Target, an N-acetyltransferase domain-containing protein from Actinomycetes (residues carry no prefix): MSGAANRADGGLRVARDADSETLRRWRNHPRVRAVSFTRHEIGPAEHAAWWTAVRADPDRRLLVHEHLGVPCGVVTFSGVTTPDRALAWGFYLDVEGLDARRQLMPAWLALERAAVAYAFDVLGARTLGGETLATNRPVLALHRRLGFAIVRRYERDVDGTPHQVVWTELSRGT

Starting antibody Fv (heavy chain H: and light chain L:, each numbered sequentially): VH: QITLKESGPTLVKPTQTLTLTCTFSGFLLSESVLPISWIRQPPGKALEWLALIFWDDVKRNNPSLKSRLTVTKDTSKNQVVLTMTNMDPVDTATYYCARLGYSRTFDYWGQGTLVTVSS VL: DIQMTQSPSSLSTSVGDRVTITCRASQGISKYLAWYQQKPGKAPKLLIYEASSLQSGVASRFSGSGSGTDFTFTISSLQPEDVATYFCQQSHSQVTTFGQGTKLEIK

This is the structural model for those sequences.
């Protein structure tokens, strides 16, 4: 366990073309969709357009997280090239596959730790923040464990229905 | 095992352009989230960070040298290239490529190549 | 840029002795300080990151401490193979900078 935990990349790698369909399948899992801001099932054409756009944008990152050598999560960043280095992030997991292996919580914690470390240690973030549905209590709890604070609360329409959203943020200490 | 190796000229005349290549093995630049940096060390002096480049061509240069430096990559050859214009004797140094990793430290380094700038 | 000042500039001591090297930053850098060892003709080797964390594969006789502006690197019992120059590096700012080094020799 100790050797894998000390990898300089934390299990993160660049998304490959071969990953594209897998990422779509993970995103379309009902449990992932239920906590996403885009709730509809994502078809191949919509996904392909997003895939092309995100990989062409130098301000954005699309990464795959591997846990115990197995691809199991997606991390996205934005704001990579902004002068103030206020990065935003998002993620989702292969919840079905991880549950089947009884690895959901370990892989989730590892993903968030790796993403936080990458943002600050490699991308040079001053802050890392993201939106989370206020009802997504497990994510908010894990973010709090990692030192994120809720800095804003607001409403956002999700499929025509208003939802409470929180912006959580972590700062690299002074 | 991860290795990096610098290659290029060891002697350059003042005003010429220096081109150095870093070749990697043990990892693929196209798949790695970690950038490759160039760092130099004048004889008997402190290391100086020059530039870095990510797999997707995002680049960062030391502002003190920004107009003189170009960093490019060739992912098919697993290489990063430094180009530095208008060389001067004060640019005489050992040039290293290194991988930026955890805590913004450099965990793997090439052996370095000494570049002497003189007429 | 953040200047890193090391002291002493050189040090000569005996096998088995405790060695202490200091590094001072021109402004606060929190814990974001690393130590490297560089043997003659070789590239630097990372020993310590984040002021006090030991890099994998590095002997336990090496240690570091400090935060803010003042940092200390220690070799608890000097060995013959520790003859080298030691550098600090700040990784707090976007432009990373290095100390000029401390040359360590054995009497």
């Amino acid at each position: 366990m100790s050797g894998a935990a000390n990898r300089a990349d934390g299990g993160l790698r660049v998304a490959r073309d071969a990953d594209s369909e897998t990422l779509r399948r993970w995103r379309n899992h009902p449990r992932v969709r239920a906590v996403s801001f885009t709730r509809h099932e994502i078809g191949p054409a919509e996904h392909a357009a997003w895939w092309t756009a995100v990989r062409a944008d130098p301000d954005r990152r699309l990464l795959v997280h591997e846990h115990l050598g197995v691809p199991c999560g997606v991390v996205t960043f934005s704001g990579v090239t902004t002068p103030d280095r206020a990065l935003a992030w998002g993620f989702y997991l292969d919840v079905e596959g991880l549950d089947a292996r009884r690895q959901l919580m370990p892989a989730w914690l590892a993903l968030e730790r790796a993403a936080v470390a990458y943002a600050f240690d490699v991308l040079g973030a001053r802050t890392l923040g993201g939106e989370t549905l206020a009802t997504n209590r497990p994510v908010l709890a894990l973010h709090r464990r990692l030192g994120f604070a809720i800095v804003r609360r607001y409403e956002r329409d999700v499929d025509g229905t208003p939802h409470q959203v929180v912006w959580t943020e972590l700062s690299r200490g002074t | 095992q991860i290795t990096l190796k610098e290659s290029g000229p060891t002697l350059v005349k003042p005003t010429q352009t220096l081109t150095l290549t870093c070749t990697f093995s043990g990892f693929l630049l196209s798949e790695s989230v970690l950038p490759i940096s160039w760092i130099r060390q004048p004889p008997g002096k402190a290391l100086e960070w020059l530039a870095l480049i990510f797999w997707d061509d995002v680049k960062r240069n030391n502002p003190s040298l920004k107009s003189r430096l170009t960093v490019t990559k060739d992912t098919s050859k697993n290489q990063v290239v430094l180009t530095m214009t208008n060389m001067d004797p004060v640019d005489t140094a050992t040039y290293y490529c290194a991988r930026l990793g955890y805590s913004r430290t450099f965990d793997y380094w090439g052996q370095g190549t000494l570049v002497t700038v003189s007429s | 840029d953040i200047q890193m000042t090391q002291s002493p500039s050189s040090l000569s001591t005996s096998v088995g002795d405790r060695v202490t090297i200091t590094c001072r930053a021109s402004q606060g850098i929190s814990k974001y300080l690393a130590w490297y060892q560089q043997k003659p003709g070789k590239a630097p080797k990372l020993l310590i990151y984040e002021a006090s964390s030991l890099q994998s594969g590095v002997a336990s006789r090496f240690s570091g401490s400090g935060s803010g502006t003042d940092f200390t690197f220690t070799i608890s019992s000097l060995q013959p193979e520790d003859v080298a120059t030691y550098f600090c590096q700040q990784s707090h700012s976007q432009v990373t900078t290095f100390g000029q080094g401390t040359k360590l020799e054995i009497k």

All structures and outcomes here are computed predictions, untested by experiment.

## Step 1

H:Leu34Val shortens a CDR-H1 side chain lying against Ala8, Asp9 and Val122. H:Arg104Gln neutralizes a CDR-H3 residue that rests on Asp121, near the like-charged Arg172. The predicted verdict is strongly detrimental.

H:Val34 only grazes Val122. H:Gln104 makes a backbone hydrogen bond with Asp121, while H:Ser103 loses its own. Lost packing may outweigh any relief of repulsion. The starting design remains the running best.

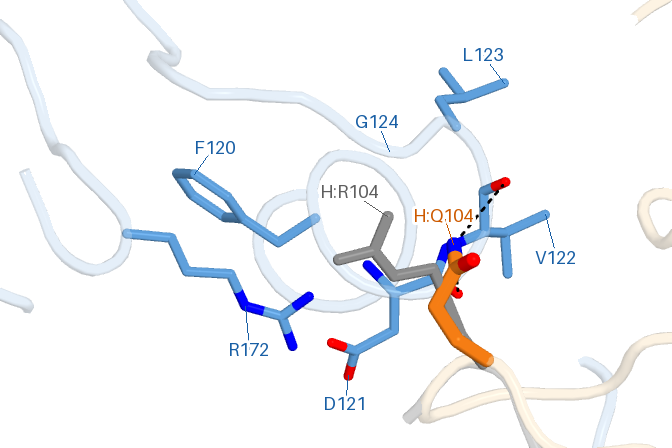
H:Arg104Gln near Asp121 and Arg172, with the old side chain gray, the new one orange and target residues blue. Only one of the repeated predictions is pictured each time, with dashes for its possible hydrogen bonds; a bond that most other predictions lack is treated as absent in the text.

## Step 2

H:Tyr102Arg replaces a ring that sits against Ala8 and Ala117, and L:Ser30Gly trims a residue just brushing Gly173 and Thr174. Adding both should leave binding about the same.

H:Arg102 hydrogen-bonds to the Asn6 backbone, perhaps making up for the ring's packing, and L:Gly30 stays marginal. Neither is kept.

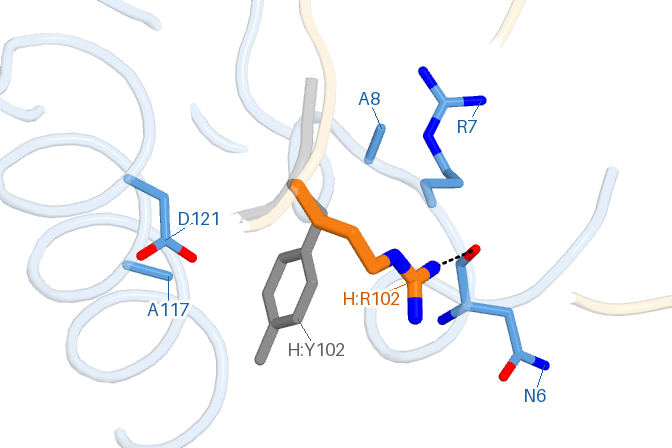
H:Tyr102Arg with Asn6, Ala8 and Ala117.

## Step 3

H:Asp56Glu lengthens the CDR-H2 acid that forms a salt bridge with Arg61. L:Tyr32Trp enlarges a CDR-L1 ring that contacts and hydrogen-bonds to Arg172. Against the running best, predicted binding is far worse.

The complex cannot be modelled reliably, so the new contacts are unknown. Either larger side chain might upset a closely spaced polar pairing. Both are dropped.

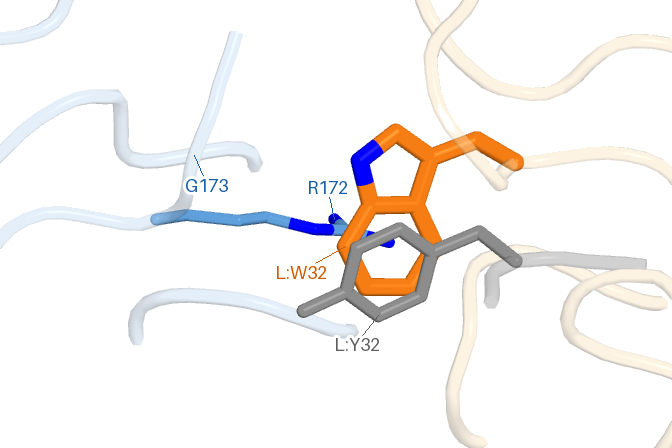
L:Tyr32Trp beside Arg172 and Gly173.

## Step 4

H:Ser103Gly removes the side chain of a CDR-H3 residue whose backbone bonds to Asp121. L:Gln94Glu charges a CDR-L3 residue that leans on Arg85 and hydrogen-bonds to the Gly124 backbone. This binder is a stronger predicted hit than the running best.

H:Gly103 keeps the backbone bond, and L:Glu94 forms a salt bridge with Arg85. L:Ser30 also settles against Thr174, and the L:His92 backbone bonds to Arg172. The charge pair is a plausible contributor, though it is not tested alone. Both replacements are carried forward.

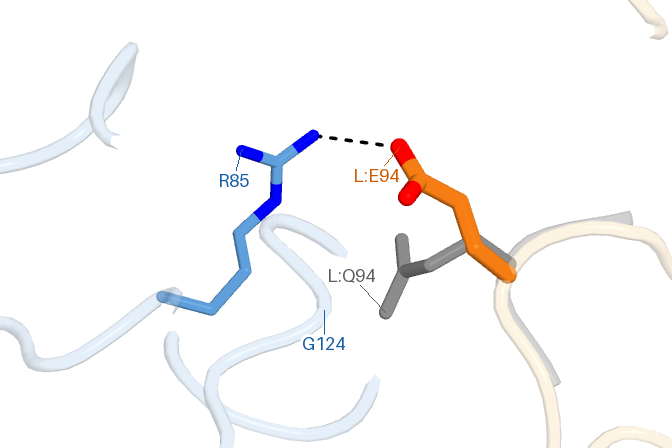
L:Gln94Glu with Arg85 and Gly124.

## Step 5

H:Gly101Ile puts a branched side chain where glycine lightly touches Ala8, Asp121 and Val122. L:Tyr32Trp replaces the ring on Arg172, which now hydrogen-bonds to the Gly173 backbone. The computed verdict is strongly detrimental.

No dependable binding mode emerges. As in step 3, tryptophan may fit poorly, but isoleucine could also crowd CDR-H3. The running best stands.

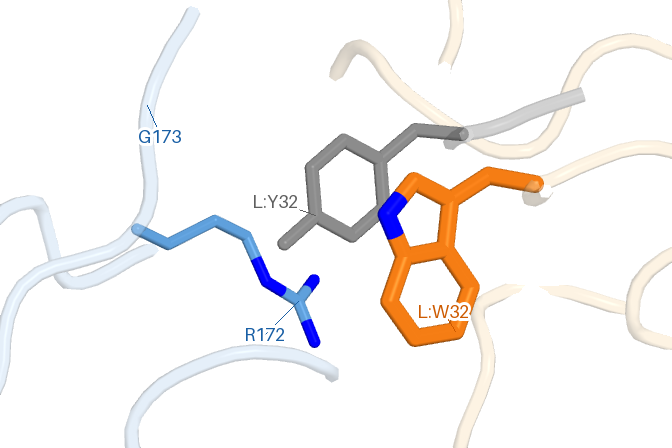
L:Tyr32Trp next to Arg172 and Gly173.

## Step 6

H:Gly101Ala adds a methyl group to the glycine near Ala8, Asp121 and Val122. L:His92Tyr changes a residue whose backbone bonds to Arg172. Together they should make binding tighter.

H:Ala101 has the same faint contacts and L:Tyr92 the same bond, so the contacts do not explain the gain. Alanine may stiffen the loop. Both join the running best.

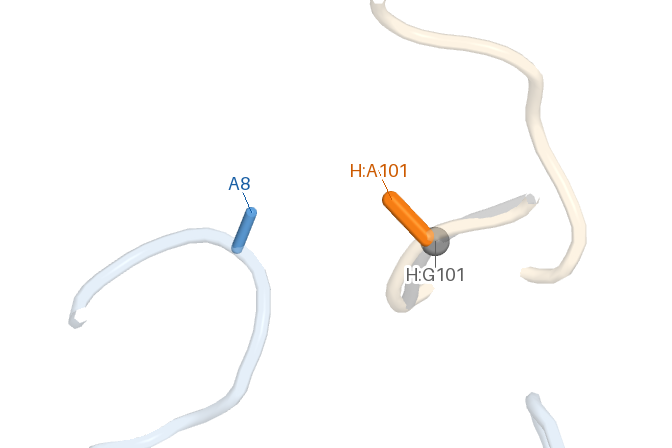
H:Gly101Ala near Ala8.

## Step 7

H:Trp55Phe shrinks the CDR-H2 ring covering the strand residues Val14, Arg61 and Leu63. L:Glu94Gln removes the charge paired with Arg85. Modelled binding is judged far worse than that of the running best.

H:Phe55 reaches the same partners, but L:Gln94 merely skims Arg85 and Gly124. H:Tyr102 also leaves Gly10, and L:Tyr92 loses its bond to Arg172. The missing salt bridge probably contributes. Neither replacement is kept.

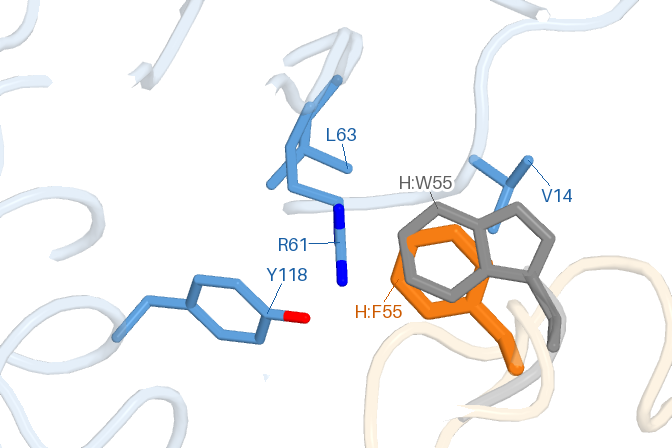
H:Trp55Phe with Val14, Arg61, Leu63 and Tyr118.

## Step 8

H:Glu31Asp shortens an acid that pairs with Arg16 and bonds backbone to backbone with Val14. H:Trp55Phe again reduces the ring on Val14, Arg61 and Leu63. The result is a much weaker predicted hit than the running best.

H:Asp31 preserves both interactions, while H:Phe55 lets go of Leu63. So small a difference hardly explains the size of the drop. The pair is discarded.

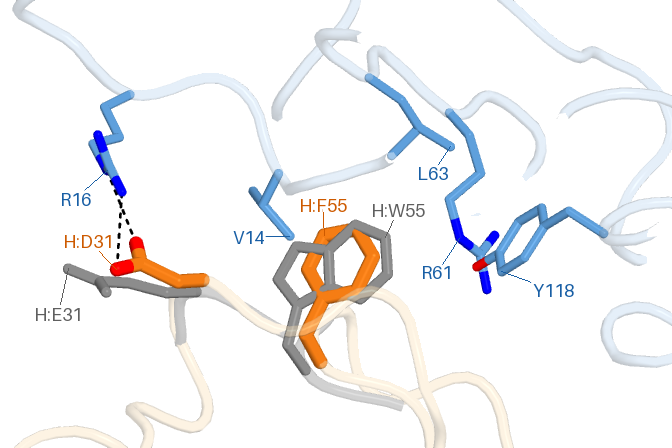
H:Trp55Phe and H:Glu31Asp with Val14, Arg16, Arg61 and Leu63.

## Step 9

H:Ser30Glu changes a residue that grazes Val14, H:Trp55Phe the ring over Val14, Arg61 and Leu63, and H:Thr105Lys a residue with no lasting target contact. The predicted verdict is detrimental.

The new residues match the old in their contacts. Elsewhere H:Arg104 gains a salt bridge with Asp121, but H:Val33 loses its bond to Tyr118, H:Leu34 leaves Val122 and H:Phe54 leaves Arg61. This suggests that the heavy-chain loops sit less snugly. The running best is unchanged.

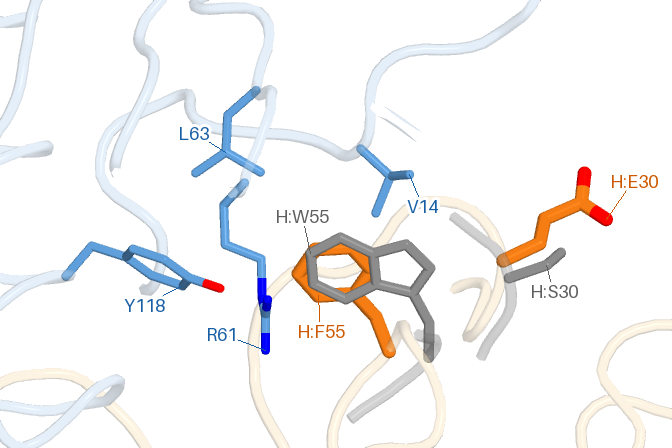
H:Trp55Phe and H:Ser30Glu with Val14, Arg61, Leu63 and Tyr118.

## Step 10

H:Val33Gln makes polar a residue nestled among Leu12, Arg13, Val14, Leu63 and Tyr118, with its backbone bonded to Tyr118. H:Leu34Glu charges the residue against Ala8, Asp9 and Val122. Adding these should make binding far weaker.

The binder's placement becomes uncertain. Burying polar groups on this largely hydrophobic patch is probably costly, and Asp9 may repel the glutamate. Both are dropped.

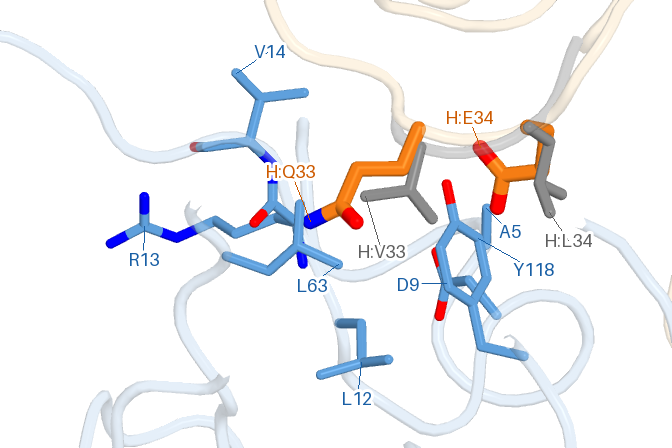
H:Val33Gln and H:Leu34Glu laid onto the earlier design's pose, near Asp9, Leu12, Val14 and Tyr118.

## Step 11

H:Ser30Glu, at the edge of Val14, accompanies H:Trp55Phe, on Val14, Arg61 and Leu63, and L:Glu94Gln, at the Arg85 salt bridge. Compared with the running best, computed binding is worse.

H:Glu30 stays peripheral, H:Phe55 misses Leu63, and L:Gln94 bonds to the Gly124 backbone. H:Leu34 leaves Asp9, and H:Tyr102 gains Arg7 but loses a bond to the Ala114 backbone. Removing the charge pair may again be costly. The drop is smaller than in step 7, which differs only in lacking H:Ser30Glu, so that replacement appears to help in this setting. Nothing is carried forward.

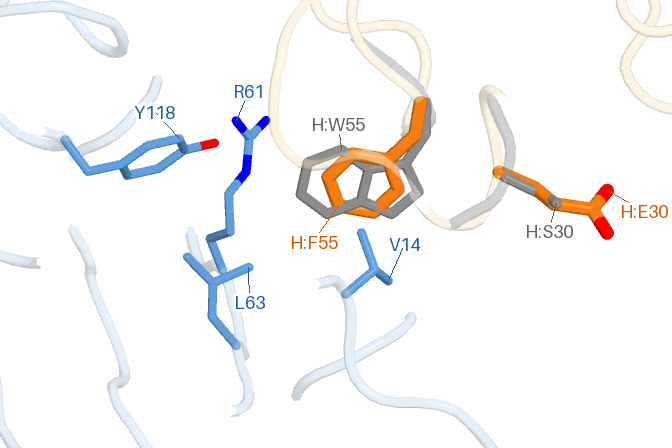
H:Trp55Phe and H:Ser30Glu near Val14, Arg61 and Leu63.

## Step 12

H:Leu34Ile reshapes the contact with Ala8, Asp9 and Val122. H:Pro35Trp enlarges a residue resting on Val122, and H:Val58Glu charges one resting on Pro58. This binder is expected to be a far weaker hit than the running best.

No reliable pose is found. Tryptophan may be too bulky beside the helix bearing Val122, though the effects cannot be separated. All are rejected.

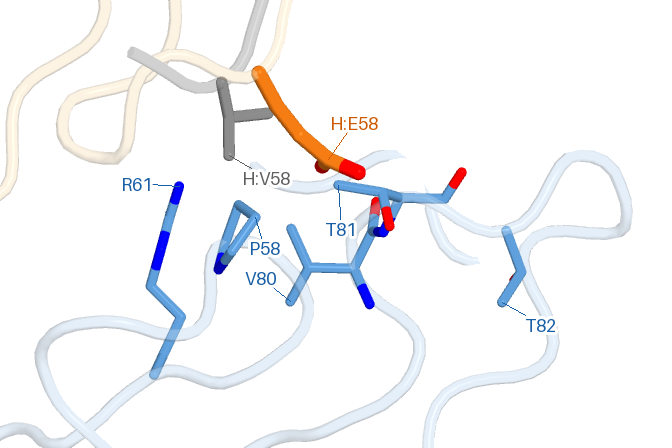
H:Val58Glu laid onto the earlier design's pose, with Pro58, Arg61, Val80 and Thr81.

## Step 13

H:Pro35Tyr replaces the proline on Val122, and H:Phe54Ile removes the ring spanning Arg61, Val122 and Leu123. The modelled verdict is strongly detrimental.

Again the complex has no trustworthy arrangement. Both variants with a large aromatic in place of H:Pro35 fare badly, suggesting limited room, although losing the H:Phe54 ring could matter as much. The running best stands.

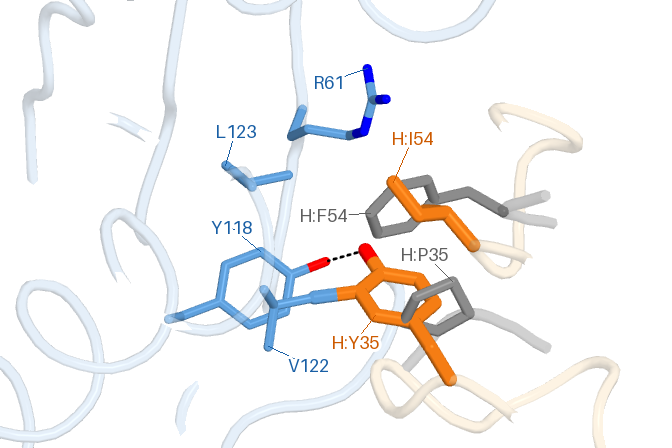
H:Phe54Ile and H:Pro35Tyr with Arg61, Tyr118, Val122 and Leu123.

## Step 14

H:Trp55Ile takes the aromatic ring off Val14, Arg61 and Leu63. H:Arg99Met neutralizes a CDR-H3 residue that scarcely reaches Ala8. The pair should make binding much weaker.

The pose is too uncertain to read contacts from. Isoleucine may lack the flat face that suits this surface, or H:Arg99 may support the shape of its loop. Neither replacement is kept.

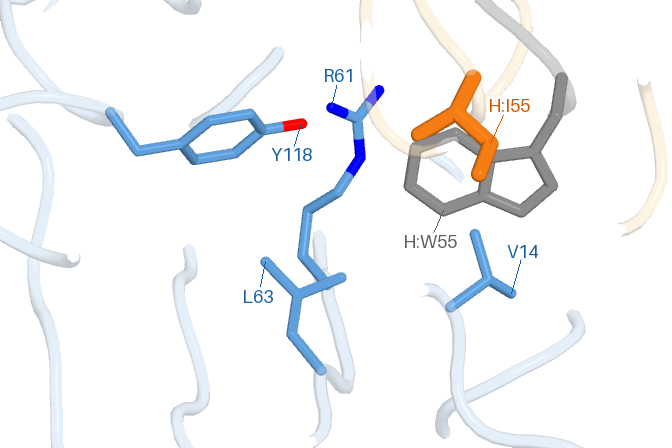
H:Trp55Ile laid onto the earlier design's pose, with Val14, Arg61 and Leu63.

## Step 15

H:Leu29Ile alters a CDR-H1 residue with no consistent target contact. With it come H:Ser30Glu, bordering Val14, and H:Trp55Phe, over Val14, Arg61 and Leu63. Predicted binding is judged better than that of the running best.

H:Ile29 stays off the target, H:Glu30 grazes Val14, and H:Phe55 holds Val14 and Arg61. H:Val58 gains Thr81, while H:Glu31 loses its bonds to Val14 and Arg16, and H:Val33 leaves Leu12. These contacts do not explain the gain. Steps 9 and 11 share H:Ser30Glu and H:Trp55Phe, so H:Ile29 may help by reshaping the loop, but each of those variants has another replacement of its own. All three are carried forward.

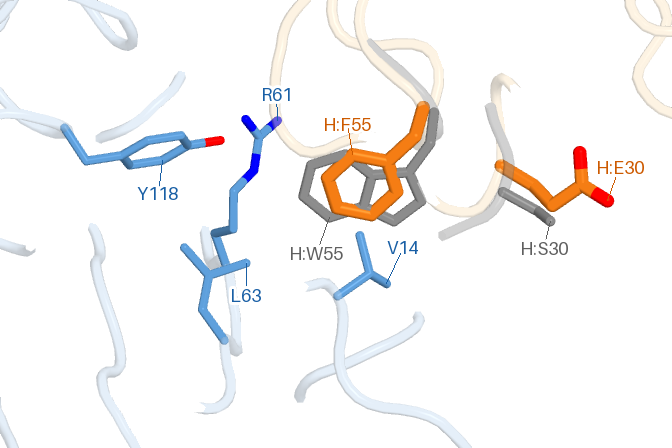
H:Trp55Phe and H:Ser30Glu beside Val14, Arg61, Leu63 and Tyr118.

## Step 16

H:Val58Gln makes polar a residue now lying against Pro58, Val80 and Thr81. H:Leu100His changes one at the fringe of Asp121 and Val122. The binder is a much weaker predicted hit than the running best.

H:Gln58 only brushes Pro58, Arg61 and Thr81, H:His100 makes no stable contact, and H:Gly103 loses its bond to Asp121. Poorer nonpolar packing and a disturbed CDR-H3 may both contribute. The pair is dropped.

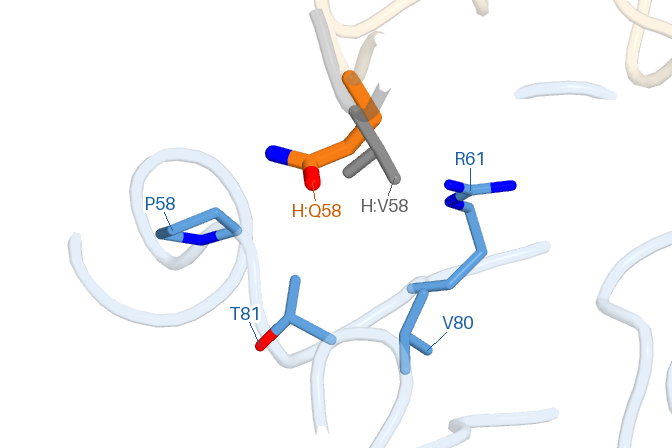
H:Val58Gln with Pro58, Arg61, Val80 and Thr81.

## Step 17

H:Val33Ala trims the residue against Asp9, Arg13 and Tyr118. H:Tyr102Lys replaces a ring that contacts Asp9, Ala117, Tyr118 and Val122 and bonds to the Asp9 backbone. L:Ser30Thr alters a residue bonded to the Gly173 backbone. The predicted verdict is detrimental.

H:Ala33 touches Leu63 and Tyr118 and keeps its backbone bond to the latter. H:Lys102 just skims Asn6, Ala8 and Asp121, and L:Thr30 loses the Gly173 bond. These losses seem to outweigh H:Glu31 regaining Val14 and Arg16. None of the replacements is kept.

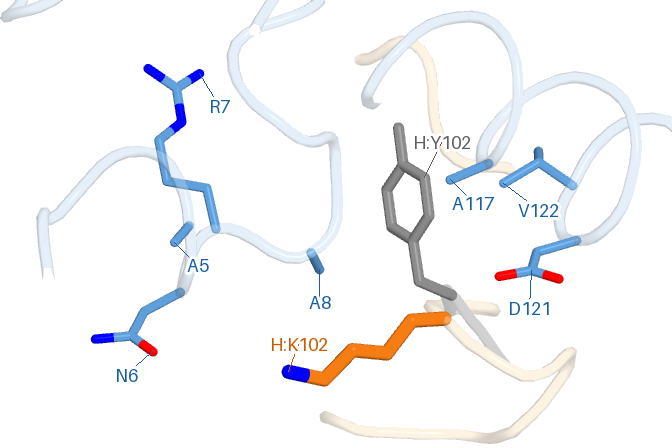
H:Tyr102Lys with Asn6, Ala8, Ala117, Asp121 and Val122.

## What the target wants

The overall best design, from step 15: VH: QITLKESGPTLVKPTQTLTLTCTFSGFLIEESVLPISWIRQPPGKALEWLALIFFDDVKRNNPSLKSRLTVTKDTSKNQVVLTMTNMDPVDTATYYCARLAYGRTFDYWGQGTLVTVSS VL: DIQMTQSPSSLSTSVGDRVTITCRASQGISKYLAWYQQKPGKAPKLLIYEASSLQSGVASRFSGSGSGTDFTFTISSLQPEDVATYFCQQSYSEVTTFGQGTKLEIK

It carries H:Leu29Ile, H:Ser30Glu, H:Trp55Phe, H:Gly101Ala, H:Ser103Gly, L:His92Tyr and L:Gln94Glu. Its interface is modelled with confidence, and it is predicted to bind far better than the start.

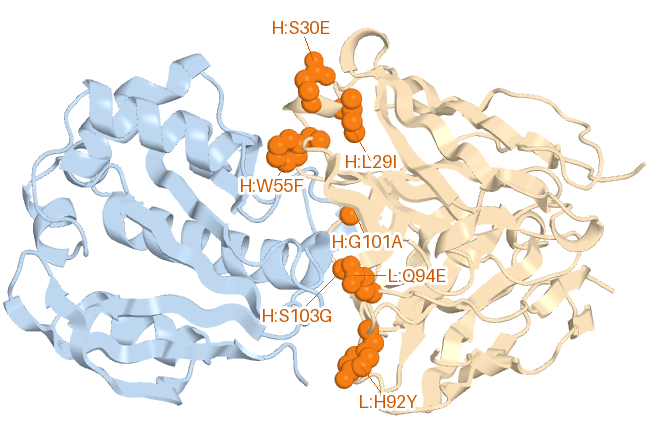
The final complex, with the target pale blue, the binder pale orange and side chains that differ from the start as orange spheres.

The predictions favor a hydrophobic center, with compact H:Val33, H:Leu34 and H:Pro35 and aromatic H:Tyr102 around Tyr118 and Val122. Beside it they favor rings at H:54 and H:55 against Arg61 and its nonpolar neighbors, and valine at H:58 against Pro58, Val80 and Thr81. Phenylalanine can replace tryptophan at H:55, but comes out ahead only in the step 15 combination.

Around this center, they favor acids facing arginines, H:Asp56 at Arg61 and L:Glu94 at Arg85, along with L:Tyr32 on Arg172. Small residues suit H:101 and H:103, and the binder's backbone supplies hydrogen bonds to Tyr118, Asp121 and Arg172.

They disfavor variants with polar side chains at H:33, H:34 or H:58, large ones at H:35 or H:101, tryptophan at L:32, or no charge at L:94. Because the replacements come in groups, each single-position preference remains an inference.